# Designing a minibinder against a Cuscuta S-protein homolog

The chemical problem at this site is a mixed surface. Its strands interleave greasy side chains with small polar ones, and lysines and an arginine lie among the neighbouring hydrophobic patches. A binder has to cover the nonpolar parts without stranding polar groups away from water.

The target is an S-protein homolog from Cuscuta sect. Cleistogrammica, and the binder is a 74-residue helical miniprotein. Every structure and binding verdict here comes from computation, not measurement.

Target sequence: MVSNVWHAILILAAIAIPSFAQTPTVTFTNRIVPDTPQPPDVKVSCLAAGGLSSPASFDLLPGRTEWFQPETMDAVYQCSVVWGRFFVAVKGFDGARDGRHAAVSWVLDKRGISVSYDRENWELVKQWHTKYALRMGFFSP

Starting binder: MKKEIVKELLKEVFGYSEENAKGVDKMTDEQVLSLFYIMVNYRLENPEKFSEKAEKLFEELFKEYEEIMAKEEQ

All mutations are in the binder. Each mutant is built on and compared with the parent, meaning the best design so far.

## 1. V40Y and E45S

Together, V40Y and E45S are predicted to be tolerated, with no real gain. In binder helix 3, V40 rests against target L134 and F138, while the bulkier tyrosine keeps only L134. Neither side chain at binder position 45 has a lasting contact. The starting design remains the parent.

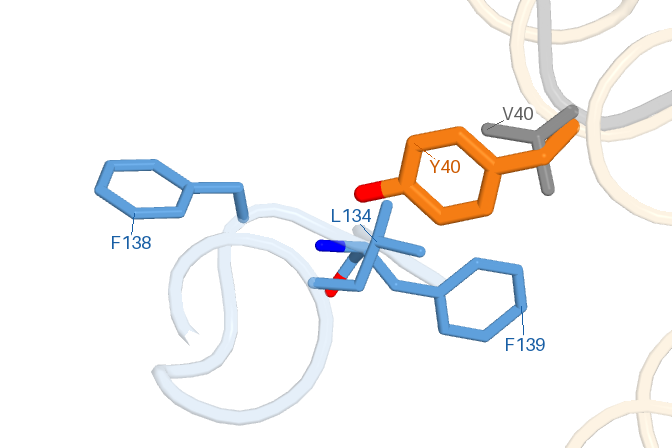
V40Y beside target L134, F138 and F139, with the old side chain gray, the new one orange and target residues blue. Throughout, dashed lines are the polar contacts of just the one model drawn; the description keeps to bonds found in a majority of the models.

## 2. M69G

M69G is predicted to be damaging. The methionine in helix 4 lies against target K131, whereas glycine only grazes target R135. Binder Y65 also loses its hydrogen bond to the backbone of target K131. Removing the side chain probably costs both packing and helix stability, and the mutant is dropped.

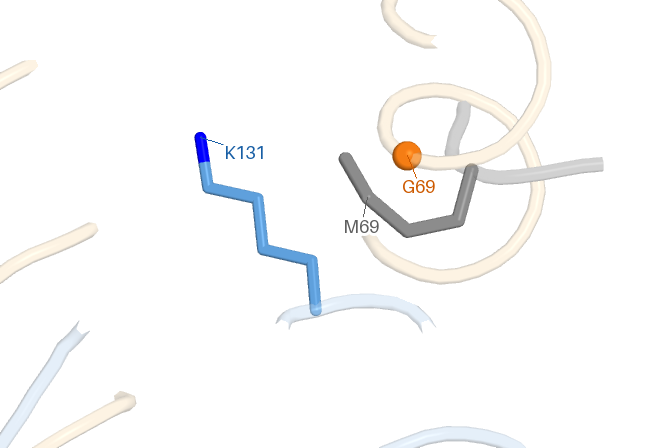
M69G with target K131.

## 3. M69K and E72F

The prediction for M69K with E72F is also damaging. Lysine preserves the packing against target K131 but brings a positive charge near target R135. Position 72 has no persistent partner before or after. Repulsion is a plausible cause, though the pair prevents assigning blame. Neither mutation is kept.

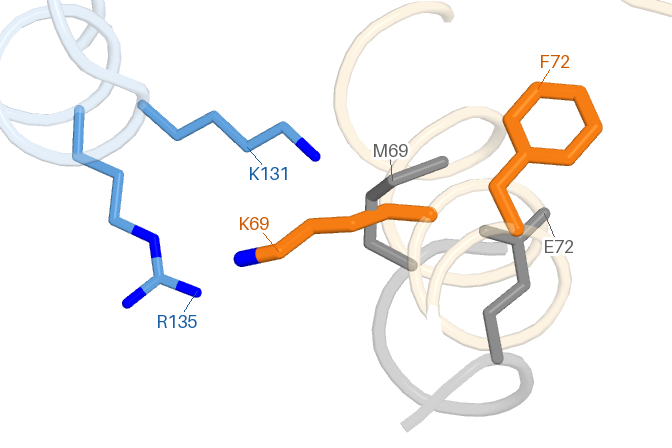
M69K and E72F near target K131 and R135, with the old binder overlaid on the new pose.

## 4. F58L

F58L is predicted to be tolerated, leaving things about level. This helix 4 position trades target F138 for F139 as the pose shifts. Binder D-to-target chemistry is unaffected in kind, since both side chains are hydrophobic, but contacts move around: binder N41 gains a hydrogen bond to target H129, while binder L10 and F14 leave target L47. Gains and losses seem to cancel, and the parent stays.

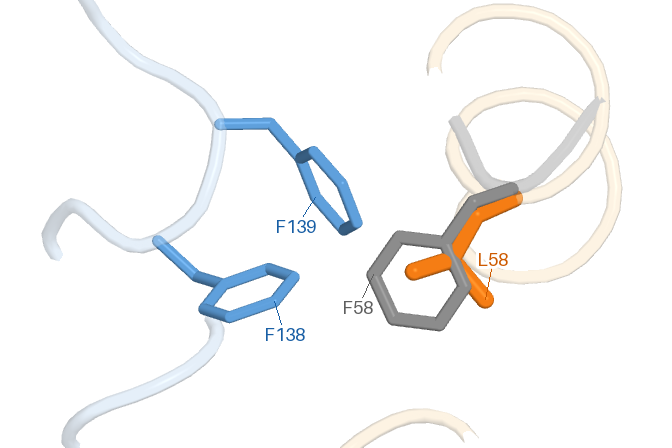
F58L with target F138 and F139, the old binder superimposed on the new pose.

## 5. L35I

L35I is predicted to be advantageous. Leucine in helix 3 touches target P55, and isoleucine keeps that contact while adding target L47, on a strand. Branching nearer the backbone apparently suits this hydrophobic patch, even though binder E66 loses its salt bridge to target R135. This mutant becomes the parent.

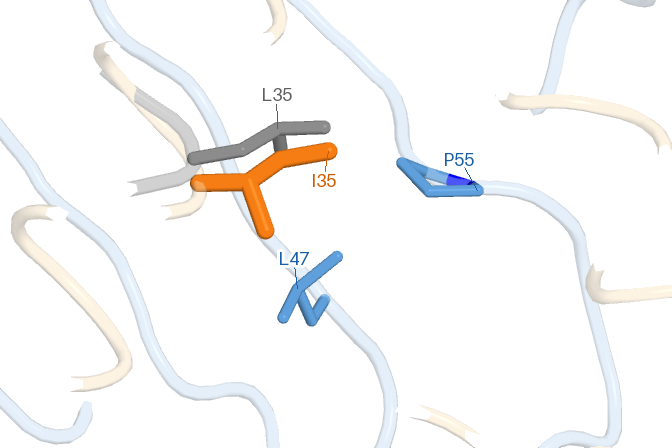
L35I with target L47 and P55.

## 6. I38L and Y42N

Combining I38L with Y42N is predicted to be damaging. Binder I38 sits on the target's strands, across S45, L47, Q78, C79 and S80, and leucine retains all but S45. Asparagine gives up the contact that binder Y42 makes with target Q78, and the pose shifts. Either mutation could be loosening the fit, so the parent is retained.

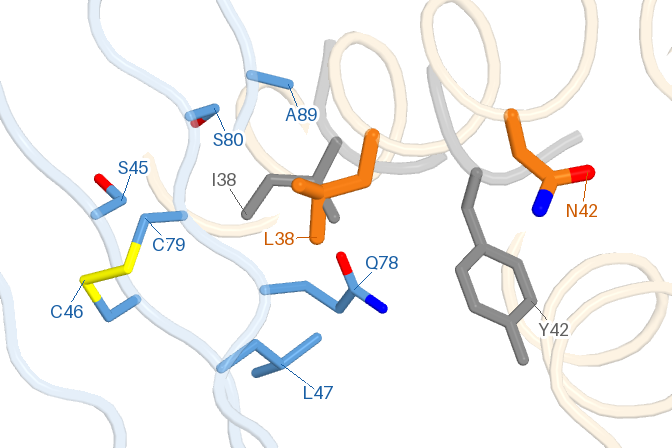
I38L and Y42N by target S45, C46, L47, Q78, C79, S80 and A89.

## 7. M69I

For M69I, the predicted effect is advantageous. In this parent the methionine touches target K131 and R135, and isoleucine adds L134 on the same helix. Binder R43 and F58 also reach target P141. Taken with the glycine and lysine mutants, this suggests a preference for an uncharged, hydrophobic side chain that can lie on the leucine and the carbon stems of the basic residues. M69I joins L35I in the parent.

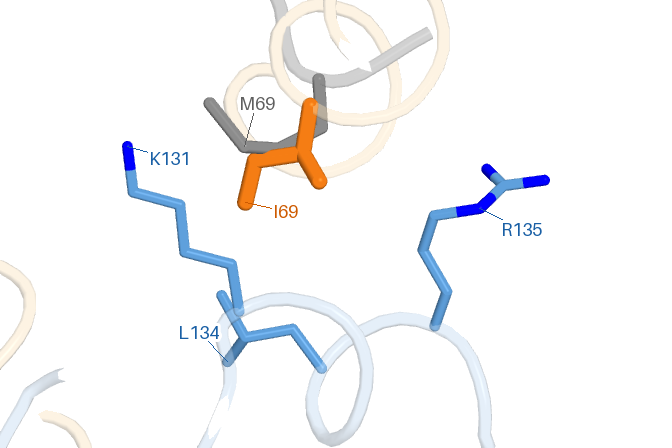
M69I with target K131, L134 and R135.

## 8. S34D

S34D is predicted to be severely damaging. In helix 3, S34 has a backbone hydrogen bond with target S80. Aspartate loses it, instead touching target K43 and S45 and forming a salt bridge with K43, while binder I35 loses target L47. The ion pair may not repay the cost of fitting a larger, charged group against the strands. The mutation is discarded.

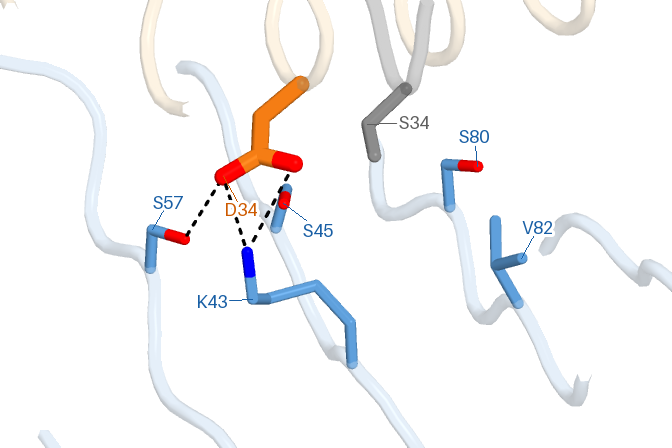
S34D among target K43, S45, S57, S80 and V82.

## 9. S34A and I38V

S34A plus I38V comes out as damaging in the prediction. Alanine keeps the backbone hydrogen bond with target S80. Valine stays on target L47 and Q78 through S80 but loses C46. Trimming neighbouring side chains may leave the interface underfilled, though their effects cannot be separated here. The parent is unchanged.

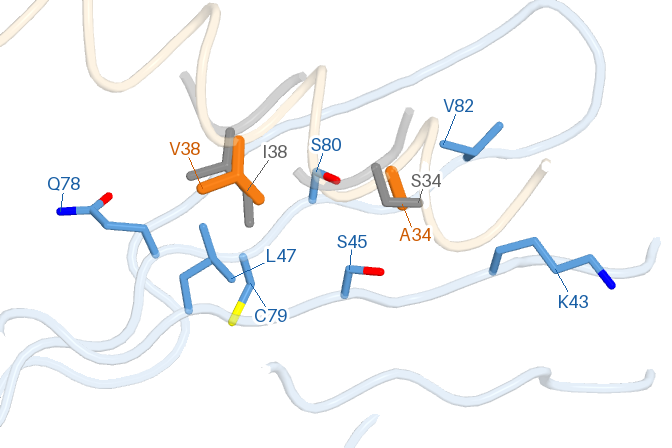
I38V and S34A with target K43, S45, L47, Q78, C79, S80 and V82.

## 10. I38V and Y65H

With Y65H as its partner, I38V is predicted to be tolerated. Valine again loses target C46. In helix 4, histidine touches target L134, where Y65 has no stable contact in this parent. Either valine costs little by itself or histidine compensates. With no net gain, neither is adopted.

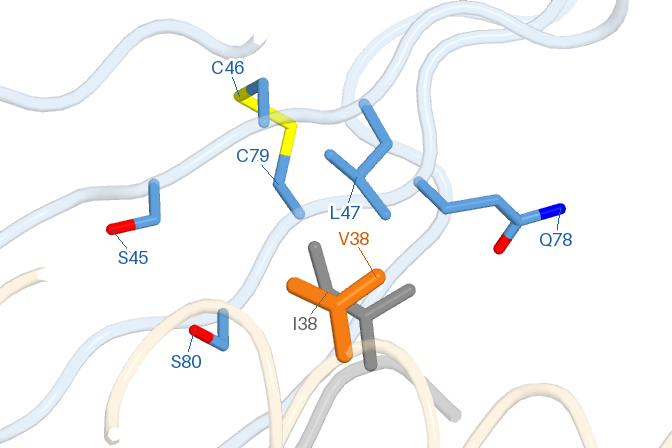
I38V with target S45, C46, L47, Q78, C79 and S80.

## 11. F58L

On the present parent, F58L is predicted to be strongly damaging. Binder F58 now rests on target P141, and leucine exchanges that for F138. Hydrogen bonds from binder Q31 and S34 to the target also disappear. Aromatic rings pack well on proline, which may explain why the same swap was harmless in mutant 4, whose parent lacked this contact. F58 stays.

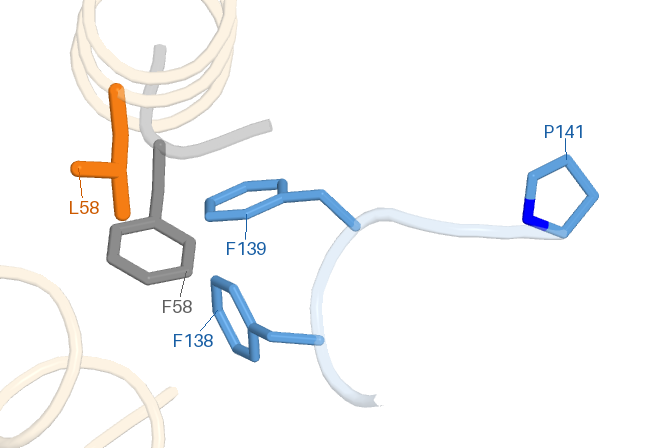
F58L with target F138, F139 and P141.

## 12. E59Y

A heavily damaging effect is predicted for E59Y. The helix 4 glutamate lies against target P141, but tyrosine finds no lasting partner, and binder R43 loses P141 too. Disturbed packing at the target's C-terminal end is a possible cause, although the contacts hardly account for so large a drop. It is not carried forward.

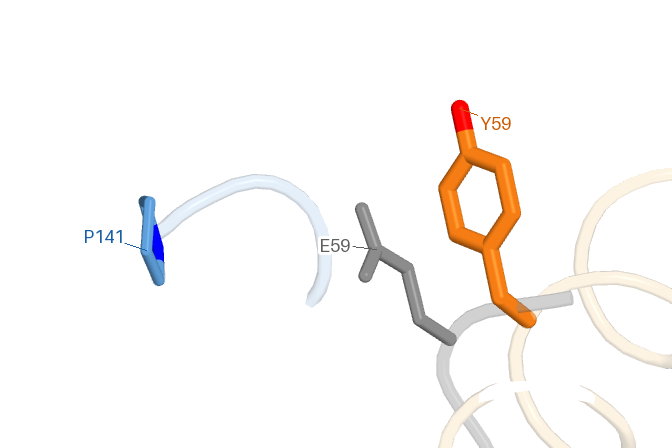
E59Y with target P141.

## 13. Y37S

Y37S is predicted to be damaging. From helix 3, the tyrosine spans target V82 and F87 on the strands and K131 on the helix. Serine keeps F87 and makes a hydrogen bond to target S80, but that seems a poor exchange for a ring that bridges both parts of the site. The parent keeps Y37.

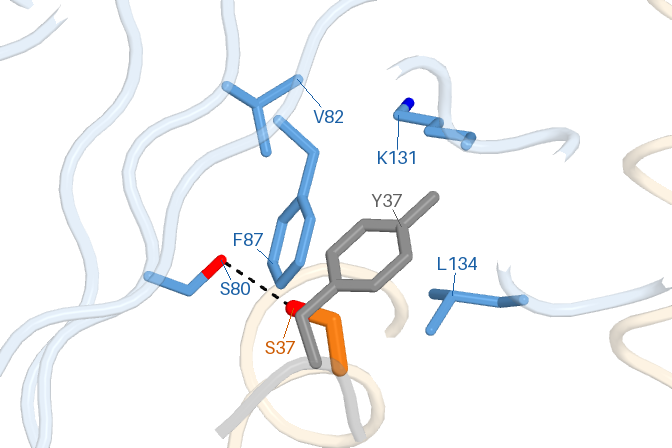
Y37S with target S80, V82, F87, K131 and L134.

## 14. N41D and F58Y

The pair N41D and F58Y is predicted to be advantageous. In helix 3, N41 touches target A89 and hydrogen bonds to target K126. Aspartate forms a salt bridge with that lysine, plus hydrogen bonds to target H129 and the backbone of A89. Tyrosine keeps a ring on target P141 and adds a hydrogen bond to the backbone of target F139.

Both changes preserve shape while adding polar partners, but neither is tested alone, so the credit cannot be divided. Both enter the parent.

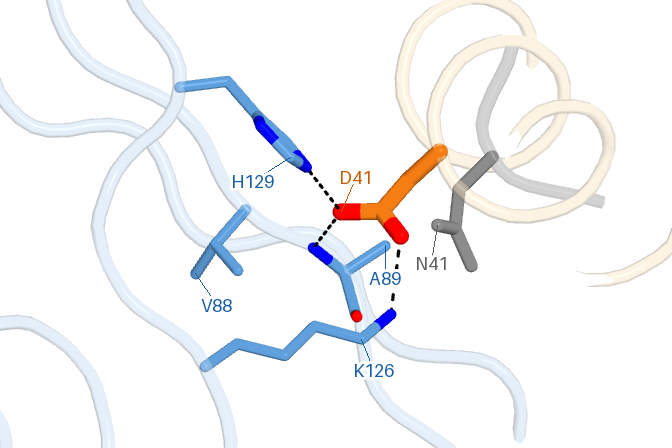
N41D with target V88, A89, K126 and H129.

## 15. L33M

L33M is predicted to be damaging. Neither side chain at this helix 3 position has a consistent target contact, so the interface offers no explanation. An effect on the binder's own packing is conceivable. Leucine is retained.

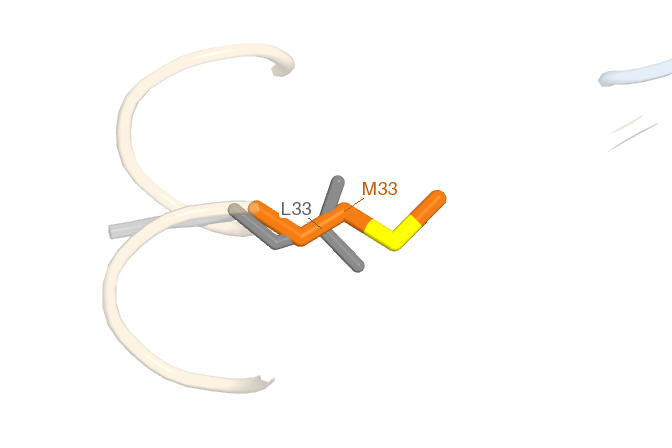
L33M, with no target residue near enough to be drawn.

## 16. I38H

The prediction makes I38H severely damaging. Isoleucine covers target Q78, C79 and S80, while the histidine mutant yields no reliable pose, so its contacts cannot be described. A polar, flat ring presumably fits badly where an aliphatic side chain sits. The parent stands.

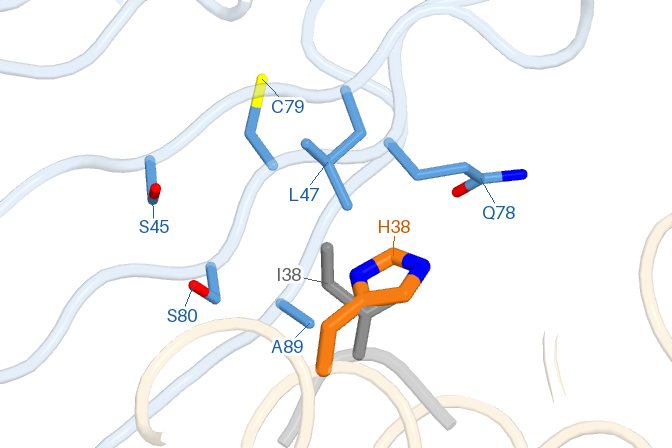
I38H with target S45, L47, Q78, C79, S80 and A89.

## 17. S34A and I38V

Repeated on the newer parent, S34A with I38V is predicted to be very damaging. Binder S34 here only brushes target S45 and S80, and alanine regains the backbone hydrogen bond with S80. Valine keeps target Q78 through S80 and adds L47. These local contacts do not explain the drop, though binder Y16, N20 and Y37 lose interactions with target L47, G51 and K131, respectively. The pair is rejected.

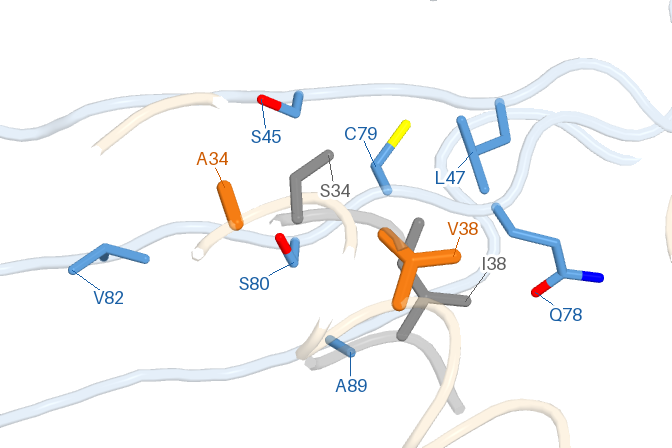
I38V and S34A with target S45, L47, Q78, C79, S80, V82 and A89.

## What this target wants

The best design is mutant 14, carrying L35I, N41D, F58Y and M69I. Its predicted binding is far better than that of the start, and its interface is modelled with confidence.

Final binder: MKKEIVKELLKEVFGYSEENAKGVDKMTDEQVLSIFYIMVDYRLENPEKFSEKAEKLYEELFKEYEEIIAKEEQ

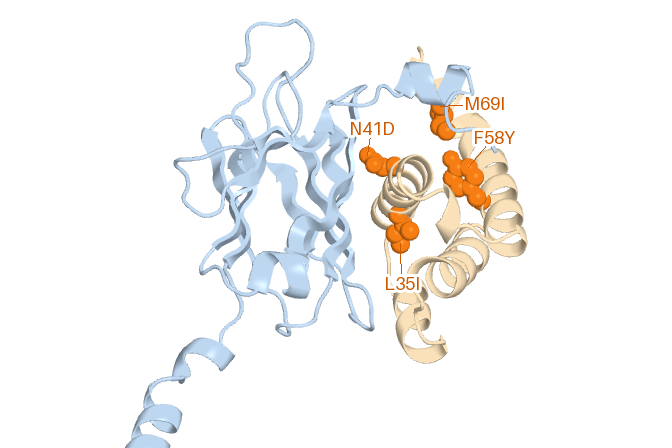
The final complex, with the target pale blue, the binder pale orange and side chains that differ from the start shown as orange spheres.

Along helix 3, the predictions favor isoleucine at binder position 35 for target L47, a large aromatic at 37 for target V82, F87 and K131, and isoleucine at 38 over target Q78 through S80. Serine is the safest choice seen at binder position 34.

Along helix 4, they favor a hydrophobic side chain at 69, best of all isoleucine, against target L134 and R135, and an aromatic at 58 against target P141. Tyrosine there is favored together with aspartate at 41, which faces target K126 and H129. Binder E30, E45 and E72 also pair with target lysines in the final model, though their value is not tested in isolation.

The predictions argue against aspartate at binder position 34, serine at 37, histidine at 38, tyrosine at 59, methionine at 33 and shrinking 34 and 38 together. They also disfavor glycine at 69, probably positive charge there too, and leucine at 58 once that position rests on the target's proline.